Designing a minibinder against bacterial holo-[acyl-carrier-protein] synthase

A glutamate sits at the heart of this site on bacterial holo-[acyl-carrier-protein] synthase, an acidic side chain among aromatic rings and lysines. Every structure and outcome below reflects what a computation makes of the interface, and none is a laboratory measurement.

The target sequence: MIKGIGVDIVSLNRIKNNLYPLSEKILSNREKEIFNNLESERRKIEFLGGRYAFKEALFKASKNPLGFEKITLDIDEDGSPLYEDKNVLVSISHEHDYVVAFVVILEE

The 66-residue starting binder: QSYYLDESFLGDDARRVYRAVKKQILAAGSKAEKERILQEFLDGRVSDLIDNAATAYYMLKDVVNQ

This is the structural model for those sequences.
């Protein structure tokens, strides 16, 4: 059974205009470690936009106000998104100027 | 001069909703009533229908805690 669903789309131009201040407000400590080690500013913009879109989508799907900095969407060995709750399914896609995150929460 | 996670970061619809709910919170006579208004925003369909729903919620929560 699907408990909740959420989707959010984010302009990467809005992210890049304020990249580093937004990263401090949006990212968890673990996500900041990943962000700081990314090779290019383009990669940083896409990562931050993706994580913001994920956290907005998760909020809509769960109605649980966890706080942006308390949510970590990690990466696995292949670079795919990795979330601690196995009932939370995540897909993130981007096209040039936009990123979209889609979240499905399964019932236990 | 940062505009991240404030009113200028919100899209037009989210900003209108945020302002309307903020007005209700500011007009409320008690913190308990302010918290009830915030909870109704969280639980309601309006937060489902706007971009930046989580951002708006946290901004409204800050208003409640002033």
């Amino acid at each position: 059974m699907i408990k909740g669903i959420g989707v959010d789309i984010v302009s990467l131009n809005r992210i890049k205009n304020n990249l580093y201040p937004l990263s401090e407000k949006i990212l968890s400590n673990r996500e900041k470690e990943i962000f700081n080690n990314l090779e290019s500013e383009r990669r940083k913009i896409e990562f931050l936009g993706g994580r913001y879109a994920f956290k907005e989508a998760l909020f809509k799907a769960s109605k649980n106000p966890l706080g942006f900095e308390k949510i970590t969407l990690d990466i696995d060995e292949d670079g795919s998104p990795l979330y601690e709750d196995k009932n939370v399914l995540v897909s993130i896609s981007h096209e040039h100027d936009y990123v979209v995150a889609f979240v499905v929460i399964l019932e236990e | 001069q940062s505009y991240y996670l404030d009113e200028s970061f919100l899209g037009d619809d989210a900003r209108r909703v945020y302002r309307a709910v903020k007005k209700q919170i500011l007009a409320a006579g008690s913190k308990a009533e302010k918290e009830r208004i915030l909870q109704e925003f969280l639980d309601g369909r309006v937060s489902d229908l706007i971009d930046n729903a989580a951002t708006a919620y946290y901004m409204l929560k800050d208003v409640v805690n002033q």

That glutamate is target E56. The binder's fourth helix starts against it, while an N-terminal loop reaches target R14, L22 and K25. Residues belong to the binder unless marked as the target's. Each variant is built on and compared with the incumbent, the best design so far, initially the starting binder.

1. Y3E+L5I+L42Q+Y57E is predicted to bind far worse, and the model cannot place it reliably. L42 and Y57 both cover target F59 and P65 in the incumbent. Putting polar side chains on that greasy patch is a plausible cause, though the replacements cannot be separated.

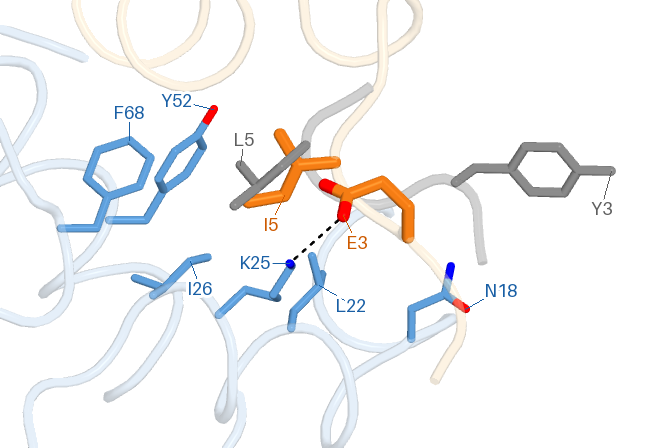
L5I and Y3E near target L22, K25 and F68, with old side chains gray, new ones orange and target residues blue. Here and below, any dashes link polar atoms that lie close in one sampled model; a bond that most other predictions lack is treated as absent in the text.

2. Y3F+D51T+N52G comes out ahead in the prediction and becomes the incumbent. F3 reaches target F68, where Y3 had no lasting partner. T51 removes a negative charge beside target D8, and G52 trades a hydrogen bond with target Y52 for a backbone one with target D8. Any of these could help.

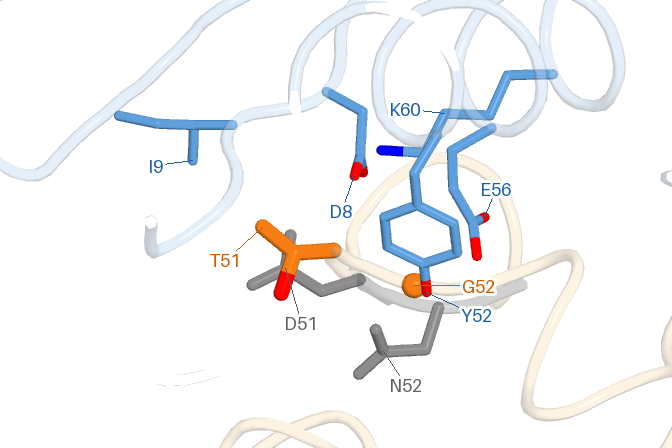
N52G and D51T with target D8, I9, Y52, E56 and K60.

3. L5N+A53L+A54G underperforms heavily in silico. N5 leaves target L22, and L53 only grazes target E56 and F59, losing alanine's backbone hydrogen bond to the glutamate. G54 keeps its own bond but lacks the methyl that nestled against target F59 and F68. The start of this helix seems to need a close fit.

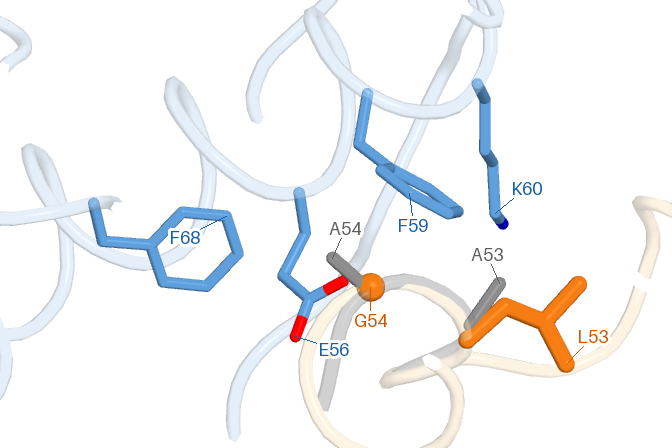
A54G and A53L with target E56, F59, K60 and F68.

4. With F9M+L10I+G11S+A54L, predicted binding is much weaker, and no trustworthy pose emerges. F9 had rested against target R14, L22 and Y52. Leucine may overfill the space A54 occupies among target E56, F59 and F68, but that is only an inference.

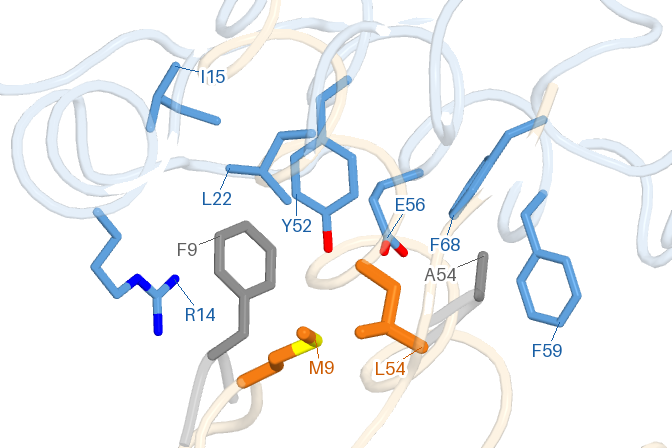
A54L and F9M laid onto the earlier design's pose, near target R14, L22, Y52, E56, F59 and F68.

5. S47A+Y58H is predicted to be helpful and is carried forward. A47 gives up a hydrogen bond to target K63. H58 keeps tyrosine's contact with target P65 and F68 and its hydrogen bond to the target L66 backbone, but loses target G67. A smaller polar ring evidently can serve here, though the contacts do not explain the gain.

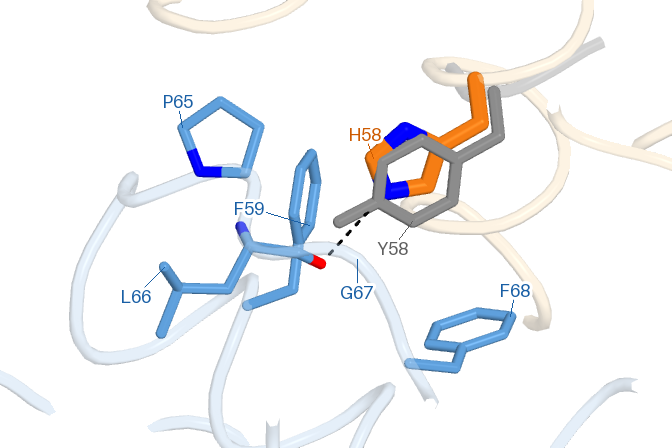
Y58H with target F59, P65, L66, G67 and F68.

6. L5Y+Y57R falls far behind in the prediction. Y5 shifts from target K25 to L22 and I26, and R57 still lies across target F59 and P65. Meanwhile L42 loses target K63 and P65, suggesting that the added bulk or charge disturbs how the binder sits.

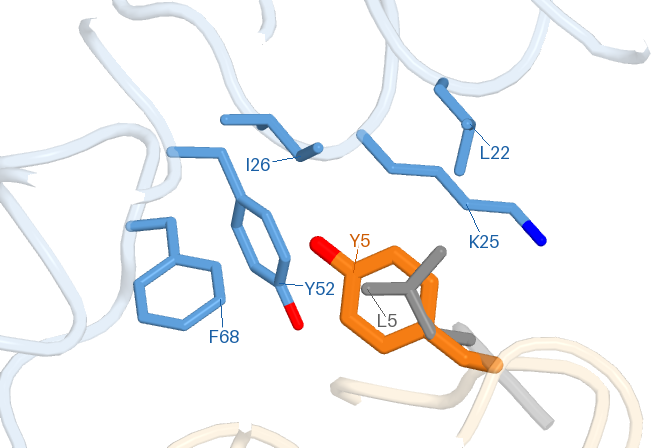
L5Y with target L22, K25, I26, Y52 and F68.

7. Q1K+L5R+F9M+L42I is predicted to bind worse. K1 and R5 find no stable partner, and arginine is an unlikely match for target K25, which leucine had touched. M9 keeps target L22 but loses target I15 and Y52. I42 preserves leucine's nonpolar contacts without its backbone hydrogen bond to target K63.

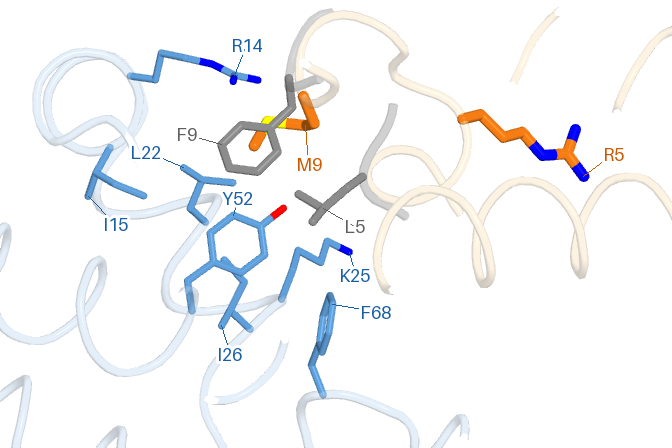
F9M and L5R near target R14, L22, K25 and Y52.

8. F9I+G11S+R45P+D48Q outperforms the incumbent in silico and takes its place. I9 holds target L22 and Y52 while letting go of target R14 and I15, so a ring appears unnecessary there. Q48 exchanges a salt bridge with target K63 for a hydrogen bond to the target K60 backbone and contact with both lysines. S11 and P45 add little directly.

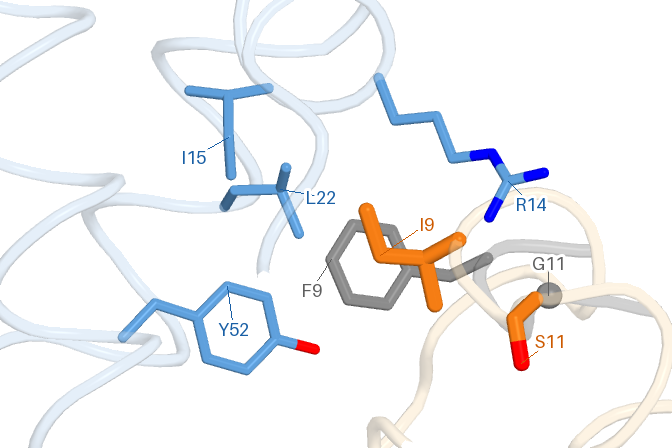
F9I and G11S with target R14, I15, L22 and Y52.

9. Predicted binding is stronger with A56V+K61R, and both replacements stay. Neither position makes lasting contact with the target, before or after. Elsewhere, L5 gains target I26, L42 regains target K63 as Q48 loses it, and R15 moves away from the like-charged target R14. Any benefit is presumably indirect.

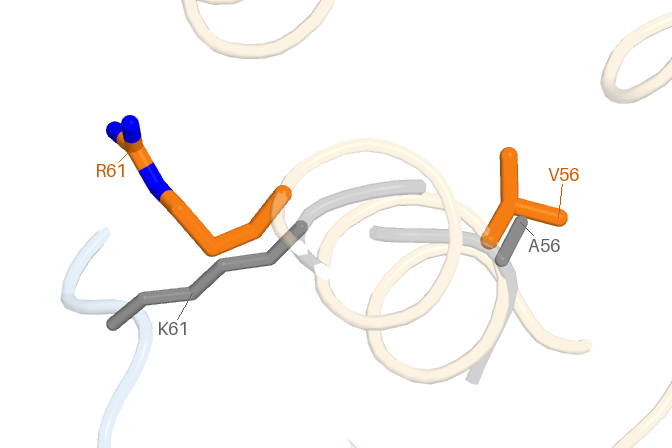
A56V and K61R, with no target residue close enough to be drawn.

10. Y4F+D12S+Q48Y is predicted to be harmful. F4 moves from target K25 to F68, and S12 merely brushes target R14. Y48 hydrogen-bonds to target K63 but abandons target K60, which may be the more useful partner.

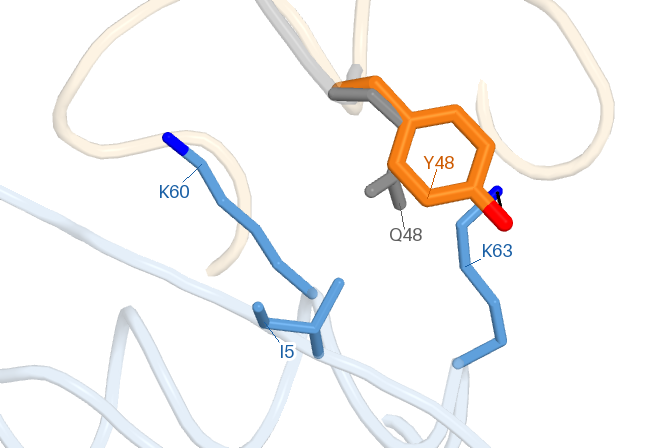
Q48Y with target I5, K60 and K63.

11. T55V+Y57E is predicted to bind much worse, with no dependable placement on the target. Valine has threonine's shape but lacks the hydroxyl that hydrogen-bonds to target Y52 and E56. Glutamate again puts a charge where tyrosine covered target F59 and P65. Either could be enough.

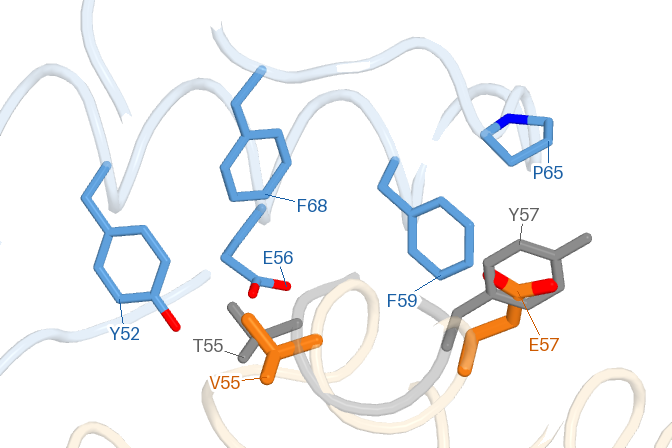
T55V and Y57E with target Y52, E56, F59, P65 and F68.

12. L5V+A20E+Q39K+F41Y is predicted to bind better and becomes the new incumbent. V5 retains target K25 but drops target I26 and F68, and the other replaced positions remain off the interface. The contacts offer no explanation for the improvement.

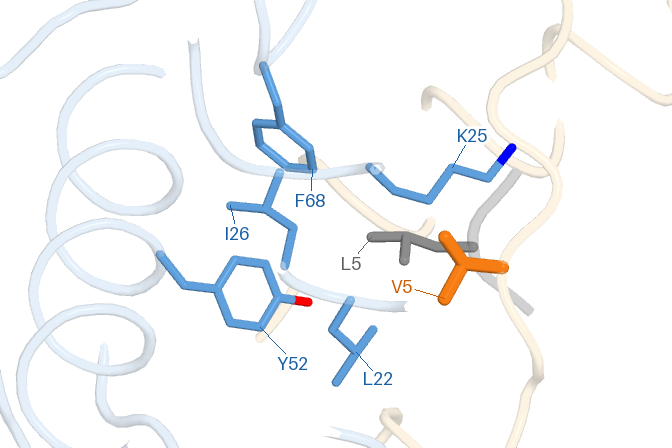
L5V with target L22, K25, I26, Y52 and F68.

13. F3M+L42G+I50L comes out far behind in the prediction. M3 still touches target F68, although its backbone hydrogen bond to target K25 passes to S2, and L50 keeps the backbone bond to target K60. The likeliest cost is G42, which has no side chain to cover target F59 and P65.

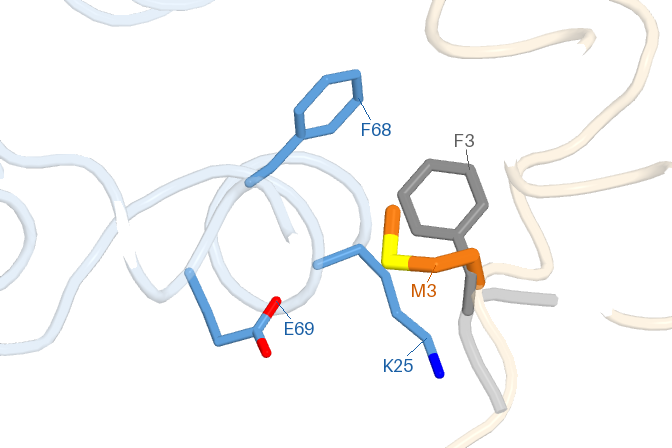
F3M with target K25, F68 and E69.

14. For S11E+A54W, predicted binding is far weaker. E11 only skims target R14, as serine did. W54 keeps alanine's contacts and adds target P65 and L66, yet L42 loses target P65, and F3 and V5 lose target K25. The large ring probably gains its contacts by displacing the rest of the binder.

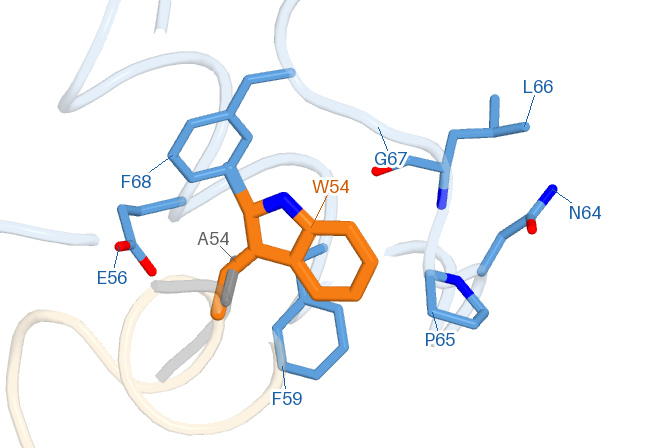
A54W with target E56, F59, P65, L66 and F68.

15. L49G+H58Q underperforms in silico. Q58 loses both the hydrogen bond to the target L66 backbone and the contact with target F68, which tyrosine and histidine each supplied, so a ring may matter. G49 removes only a faint contact with target K60, but glycine could also loosen the third helix.

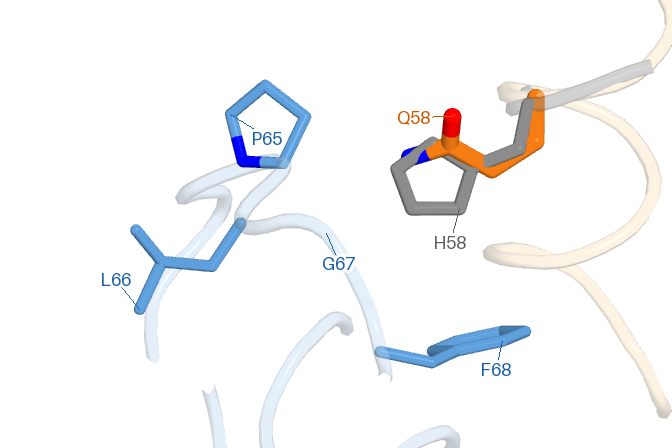
H58Q with target P65, L66, G67 and F68.

16. S11R+L42G+Q48E+Y57V is predicted to be very harmful. G42 and V57 together leave target F59 and P65 largely uncovered. E48 forms a salt bridge with target K63, which does not make up for the losses, and it leaves target K60. R11 stays marginal to target R14.

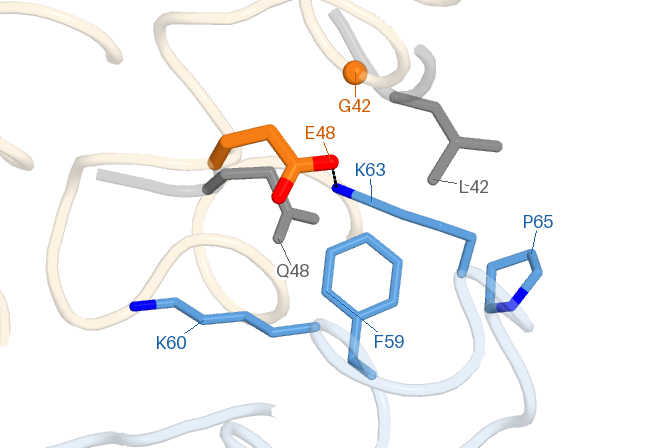
Q48E and L42G with target F59, K60, K63 and P65.

17. Y4R+I9V is predicted to be harmless but no improvement, so the incumbent stays. R4 gives up only a slight contact with target K25, and V9 touches target L22 and Y52 as isoleucine does. That patch seems to accept either branched side chain.

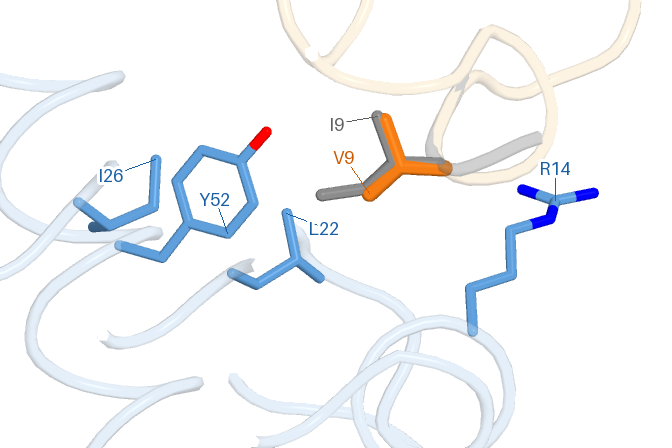
I9V with target R14, L22, I26 and Y52.

The best design overall is variant 12, which also carries the replacements of variants 2, 5, 8 and 9. It is predicted to bind far better than the starting binder, and its modelled interface is confident.

Its sequence: QSFYVDESILSDDARRVYREVKKQILAAGSKAEKERILKEYLDGPVAQLITGAATVYHMLRDVVNQ

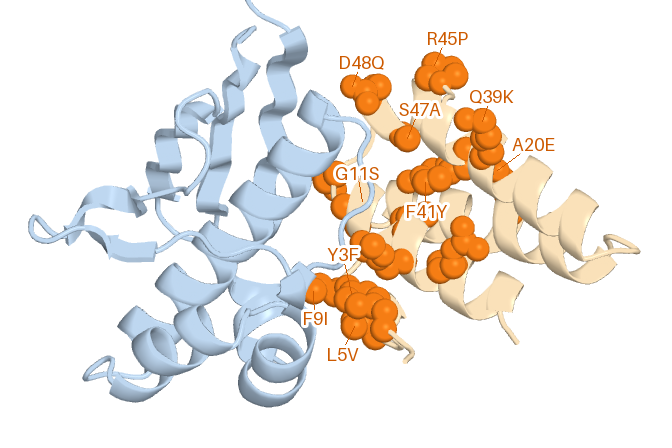
The final complex, with the target pale blue, the binder pale orange and side chains that differ from the start as orange spheres.

So what does this target want? Replacements always came in groups, so each preference is an inference. The predictions favor A53, A54 and T55 at the start of the fourth helix, with their backbone hydrogen-bonded to target E56 and the threonine hydroxyl serving target Y52 and E56. They favor substantial hydrophobic side chains, L42 and Y57, over target F59 and P65, and a polar ring such as H58 that touches target F68 and bonds to the target L66 backbone.

Around that core, they favor F3 against target F68, a compact V5 by target K25, and isoleucine or valine at 9 against target L22 and Y52. Q48 and the I50 backbone engage target K60, while a neutral T51 and G52 suit the approach to target D8.

The predictions argue against glycine or bulk at 54, glycine or glutamine at 42, charged or small side chains at 57, and losing the hydroxyl at 55. Extra contacts are no guide by themselves: variants with a tryptophan at 54 or a restored salt bridge to target K63 are still predicted to bind far worse.